An antibody Fv against the molybdopterin synthase sulfur carrier subunit

The target was the sulfur carrier subunit of molybdopterin synthase from Gammaproteobacteria, a small protein that delivers sulfur during molybdenum cofactor biosynthesis.

Target sequence: MIKVLFFARVRDQVGCNELEVELPDTVSNVGAFTDLLKSRNQACRDALSNPNILVAVNQEMASSQTTVEDGDEIAYFPPVTGG

Starting antibody variable domains: VH: QVQLVQSGAEVKKPGSSVKVSCKASGYSIRRDLIEWVRQAPGQGLEWMGIIFLLYGQIDYNQRFKGRVTITADESTSTAYMELSSLRSEDTAVYYCARSRYEHYYPFDLWGQGTLVTVSS VL: DIVMTQTPLSLSVTPGQPASISCRSSQSLRDGDDDRYLHWYLQKPGQSPQLLIYEVSNRASGVPDRFSGSGSGTDFTLKISRVEAEDVGVYYCMQALQGPFTFGQGTKLEIK

Numbering is sequential along each chain; binder residues are marked heavy or light, and unmarked residues belong to the target. The site comprised a largely nonpolar strand surface (F7, A56, A75, F77) bordered by Q59 and E60, a polar helix (R9, R11, D12, Q13), and a C-terminal tail bearing V80 and T81. In the starting design, heavy CDR2 covered the strands, light CDR1 faced the helix, and both chains met the tail.

All structures and outcomes described here were computed, and none rests on a measured affinity. Each design was built from and compared with the best one so far, called the working design.

1. Light D31G with light F101W was predicted to reduce affinity. Light D31 had formed a salt bridge with R9, and light F101 had rested against T81. The new complex could not be modelled with confidence. Glycine cannot supply the charge, and tryptophan may have crowded the tail, but the two effects were not separated. The starting sequence remained the working design.

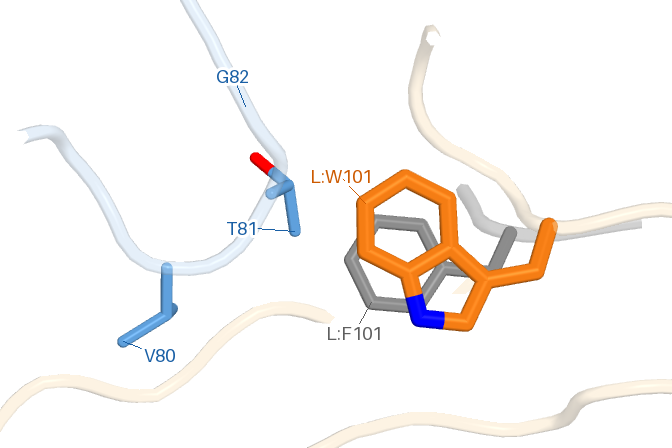
Light F101W beside V80, T81 and G82, with the old side chain gray, the new one orange and target residues blue. In every panel, a dashed line is a polar contact in that particular model; the text counts only contacts that most of the models share.

2. Heavy Y55R with heavy Y101D seemed to hurt predicted binding badly. Heavy Y55 had lain across F7, A56, Q59, A75 and F77, while heavy Y101 also touched F7. No reliable placement emerged for the variant. Putting charged groups against a nonpolar surface probably sacrificed packing and added a cost for shedding water. Neither change was kept.

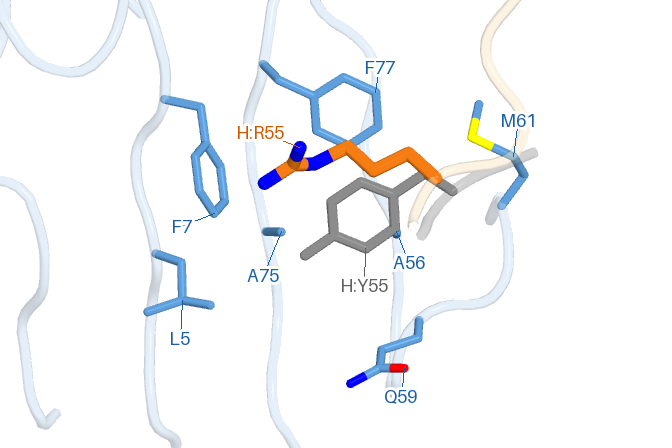
Heavy Y55R among F7, A56, Q59, A75 and F77.

3. What heavy R31M and light G99Q did to predicted binding was weaken it. Heavy R31 had only grazed Q59, whereas light G99 had shared a backbone hydrogen bond with T81. So close a backbone approach may have left little room for glutamine, although the new structure was too uncertain to show this. The working design stayed as it was.

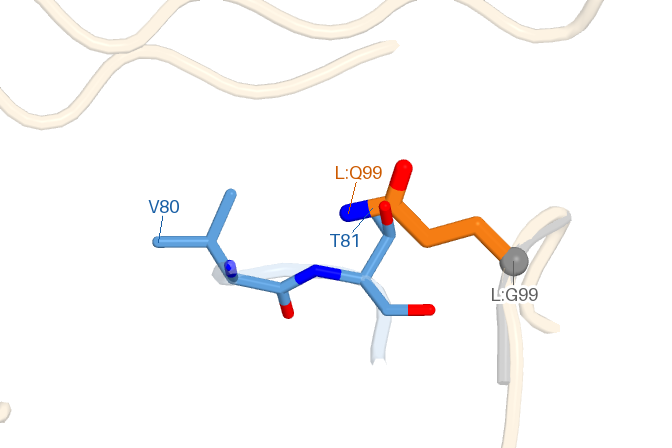
Light G99Q near V80 and T81, with the variant laid onto the earlier design's pose.

4. For heavy R30D with heavy Y55N, the computed outcome against the working design was a large loss. Heavy R30 had merely brushed Q59, so suspicion fell mainly on heavy Y55N, whose small polar amide could hardly cover the strands as the aromatic ring had. That remained an inference, since the changes came together and gave no dependable structure. Both were dropped.

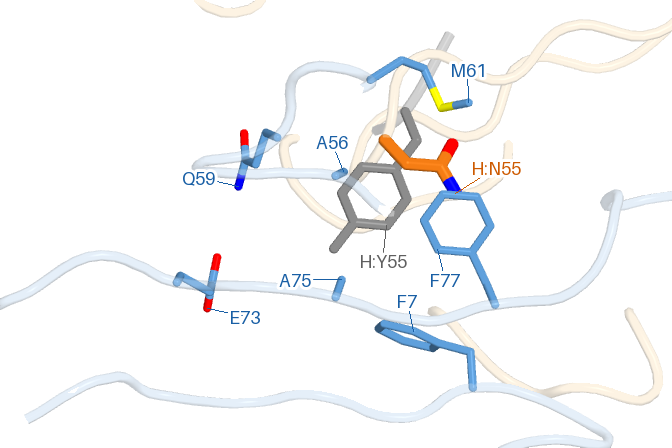
Heavy Y55N with F7, A56, Q59, A75 and F77.

5. With heavy G56R and light G32L, the binder's affinity was expected to rise. Neither position held a steady target contact before or after. Elsewhere, heavy F52 gained packing against F7 and F77 and heavy Y101 formed a backbone hydrogen bond with A8, while heavy Q57 lost its bond to the V80 backbone. Replacing flexible glycines may have adjusted the loops and so acted through other residues. Both changes entered the working design.

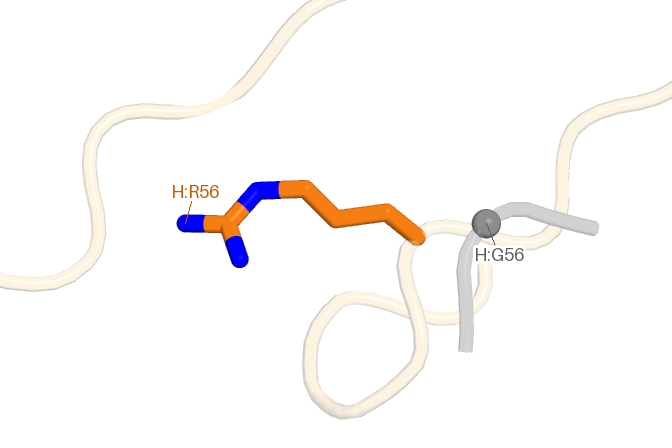
Heavy G56R, with no target residue close enough to be drawn.

6. Heavy F52W, made alone, was predicted to enhance affinity. Tryptophan met the same F7, F77 and V80 as phenylalanine had, and its larger ring probably filled the nonpolar space between strands and tail more completely. At the helix, heavy Y104 gained a hydrogen bond to D12 and light L32 reached Q13, although the backbone bond between heavy Y101 and A8 disappeared. The change was carried forward.

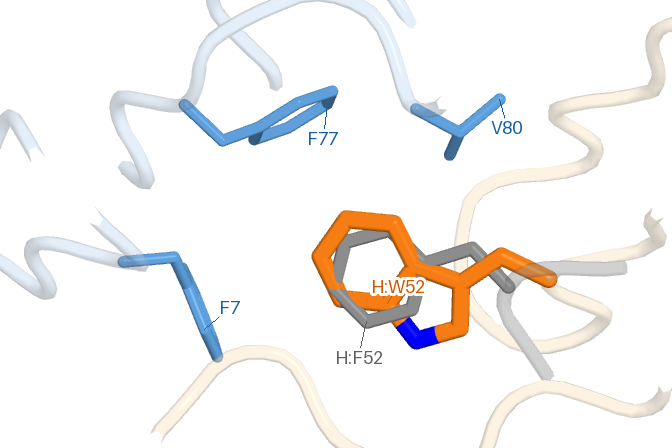
Heavy F52W beside F7, F77 and V80.

7. Heavy R31D with light G99Q appeared, in the prediction, to harm binding greatly. As in design 3, the changes involved a marginal contact with Q59 and the backbone bond to T81, and the complex could not be placed reliably. Light G99Q was common to both designs, which strengthened the suspicion that glutamine fitted poorly beside the tail. The working design was unchanged.

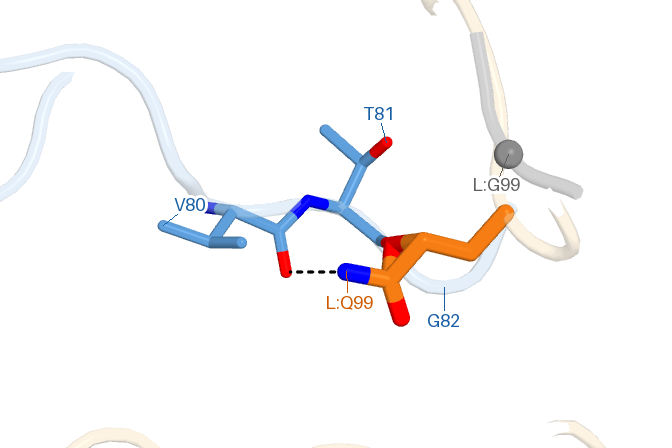
Light G99Q beside V80, T81 and G82.

8. The effect of heavy D59L was to weaken predicted binding sharply. The aspartate had both touched T81 and hydrogen-bonded to it. Leucine has a similar branched shape but no polar side-chain atoms, so it probably deprived the threonine of a partner. No trustworthy structure was available to confirm this, but the loss belonged to a single change, and heavy D59 was retained.

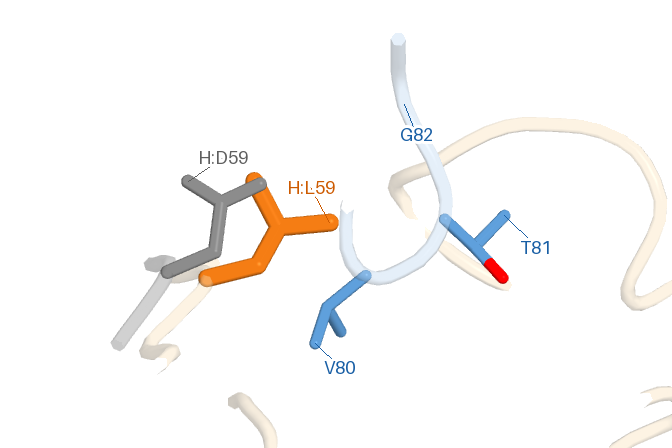
Heavy D59L beside V80, T81 and G82.

9. For light D33G, the predicted binding outcome relative to the working design was a gain. Neither residue made steady contact with the target, so the contacts did not explain the result. Removing a charge from an acidic loop facing D12, or allowing that loop to turn more easily, might have contributed. Light G33 joined the working design.

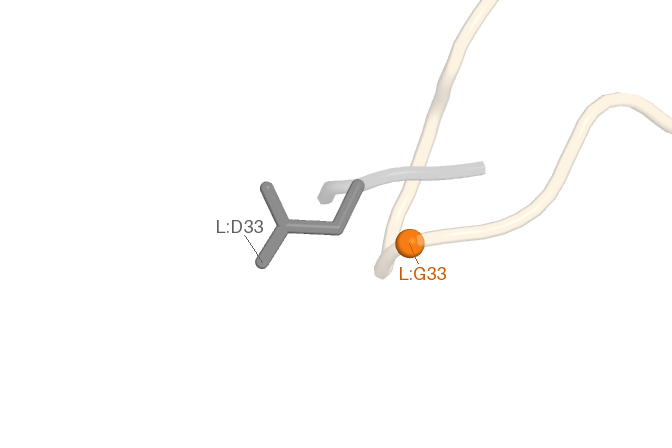
Light D33G, with no target residue near enough to be drawn.

10. With heavy I50F and heavy Y104K, affinity was expected to fall steeply. Heavy I50 had sat against V80, and heavy Y104 had both packed against D12 and hydrogen-bonded to it. The variant gave no convincing arrangement. Lysine might seem a natural partner for aspartate, but it may have failed to replace the ring's packing, or phenylalanine may have crowded V80. Both changes were discarded.

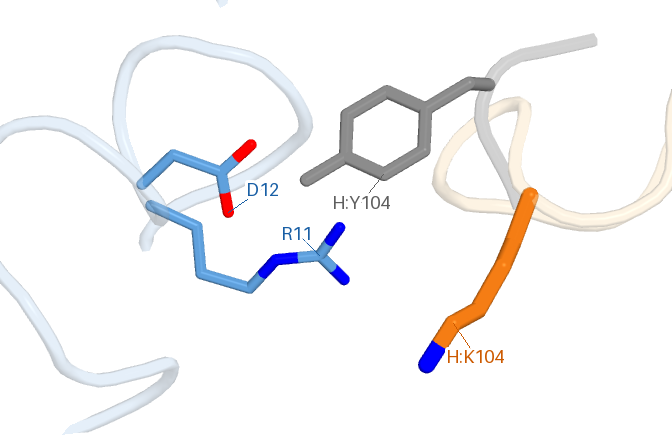
Heavy Y104K near R11 and D12, with the variant laid onto the earlier design's pose.

11. Heavy W52F, heavy Y55F, heavy Y101I and light D33 restored by G33D were together predicted to reduce affinity greatly. The binder shifted on the target. Heavy F52 lacked the tryptophan's contact with F7, heavy F55 kept the tyrosine's partners, and heavy I101 touched F7 and V80 and formed a backbone bond with A8. Heavy I50 moved from V80 to T81, heavy W47 left T81, and heavy Q57 left F77, while new contacts arose at R11 and G82. Reversing the individually favorable changes of designs 6 and 9 plausibly accounted for much of the loss, and the working design stood.

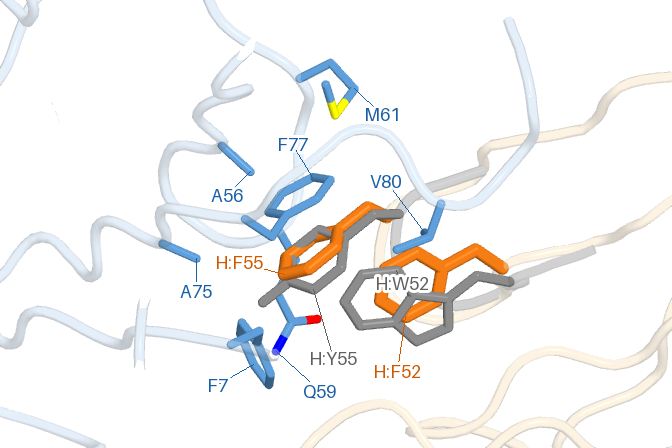
Heavy Y55F and heavy W52F with F7, A56, Q59, A75, F77 and V80.

12. Heavy R31D with heavy Y101I seemed to help predicted binding. Heavy position 31 had no steady contact before or after, and isoleucine packed against F7 and A8 as tyrosine had, so the contacts offered no clear reason. A nonpolar side chain without a ring evidently sufficed at heavy 101. Each change had appeared in an unfavorable combination, in designs 7 and 11 respectively, suggesting that their companions had caused those losses. Both were adopted.

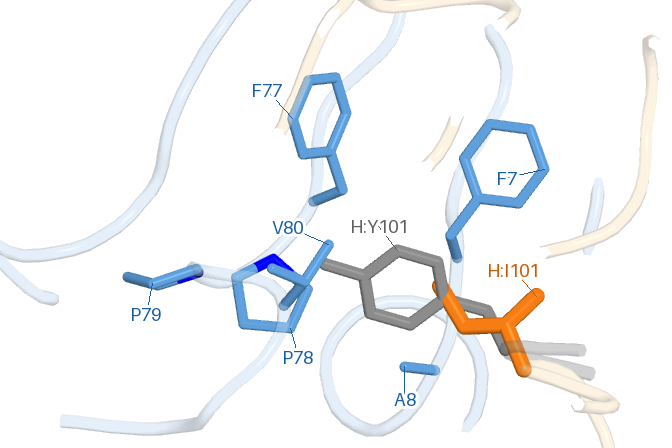
Heavy Y101I beside F7, A8, F77 and V80.

13. The joint effect of heavy L54K, heavy E102Q, heavy P106Q and heavy F107L was to strengthen predicted binding. Heavy Q102 kept its backbone hydrogen bond to R11 and added a side-chain bond to that residue, bonds to the backbone of F6 and A8, and packing against F7. Unlike charged glutamate, glutamine can donate hydrogen bonds as well as accept them, which made it a plausible contributor, though it was never tested alone. Heavy K54 still lay against Q59, and heavy 106 and 107 had no steady target contact. Light L32 gained contact with D12 as light R36 lost its salt bridge there. All four changes were kept.

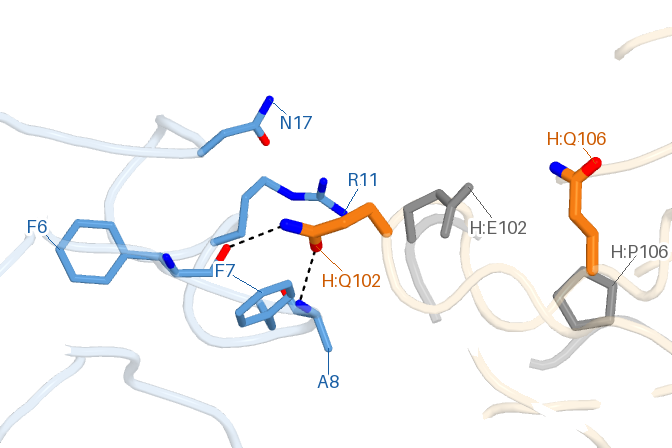
Heavy E102Q and heavy P106Q, with F6, F7, A8, R11 and N17.

14. For heavy W52F with heavy R56L, the computed outcome against the working design was a large loss. Heavy F52 retained V80 but no longer reached F7 or F77. Heavy R56, without a partner when introduced, had by now formed a salt bridge with E60, which leucine could not make. Either loss could have mattered, and new contacts from heavy Q57 to M61 and heavy Y104 to R11 apparently did not compensate. Neither change was kept.

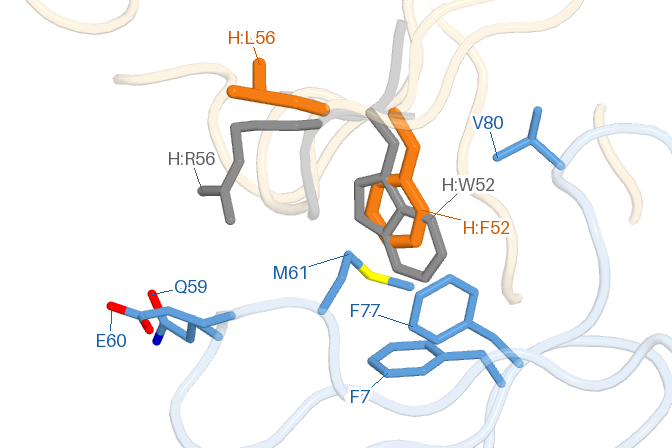
Heavy W52F and heavy R56L with F7, E60, M61, F77 and V80.

15. With heavy Y55F, heavy Y104H, light D31S and light G99A, affinity was expected to drop markedly. Heavy F55 preserved the strand contacts, but heavy H104 lost the hydrogen bond to D12, light S31 lost the salt bridge with R9, and light A99 touched T81 without the backbone bond. Light L32 also withdrew from R9 and D12, light F101 left T81, and light D34 came near the similarly charged D12. The loss probably reflected a loosened hold on both helix and tail, and the changes were rejected.

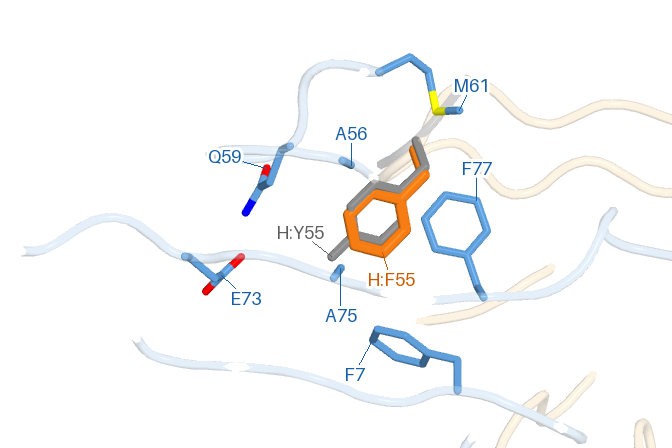
Heavy Y55F among F7, A56, Q59, A75 and F77.

Design 13 was the best overall, with a confidently modelled interface and predicted binding far better than that of the start. It carried R31D, F52W, L54K, G56R, Y101I, E102Q, P106Q and F107L in the heavy chain, and G32L and D33G in the light chain.

Final design: VH: QVQLVQSGAEVKKPGSSVKVSCKASGYSIRDDLIEWVRQAPGQGLEWMGIIWLKYRQIDYNQRFKGRVTITADESTSTAYMELSSLRSEDTAVYYCARSRIQHYYQLDLWGQGTLVTVSS VL: DIVMTQTPLSLSVTPGQPASISCRSSQSLRDLGDDRYLHWYLQKPGQSPQLLIYEVSNRASGVPDRFSGSGSGTDFTLKISRVEAEDVGVYYCMQALQGPFTFGQGTKLEIK

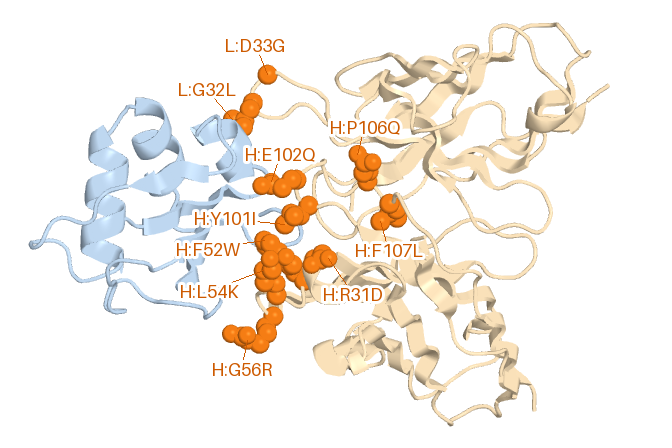
The whole final complex, with the target pale blue, the binder pale orange and side chains that differ from the start as orange spheres.

On the strand surface, the predictions favored broad nonpolar cover: tryptophan at heavy 52 spanning F7, F77 and V80, tyrosine at heavy 55, and isoleucine at heavy 101, with heavy R56 meeting E60 at the rim. At the helix they favored matched polar partners, namely light D31 for R9, heavy Q102 for R11 and the nearby backbone, and heavy Y104 for D12, with light L32 packed alongside and glycine at light 33. At the tail they favored heavy I50 against V80, and hydrogen bonds to T81 from heavy D59 and the backbone of light G99.

The predictions argued against charged or small polar replacements for heavy Y55, a smaller ring at heavy 52, a nonpolar replacement for heavy D59, added bulk around the tail, and removal of the partners of R9 and D12. Single changes supported the preferences at heavy 52, heavy 59 and light 33; the rest were inferred from combined changes and modelled contacts.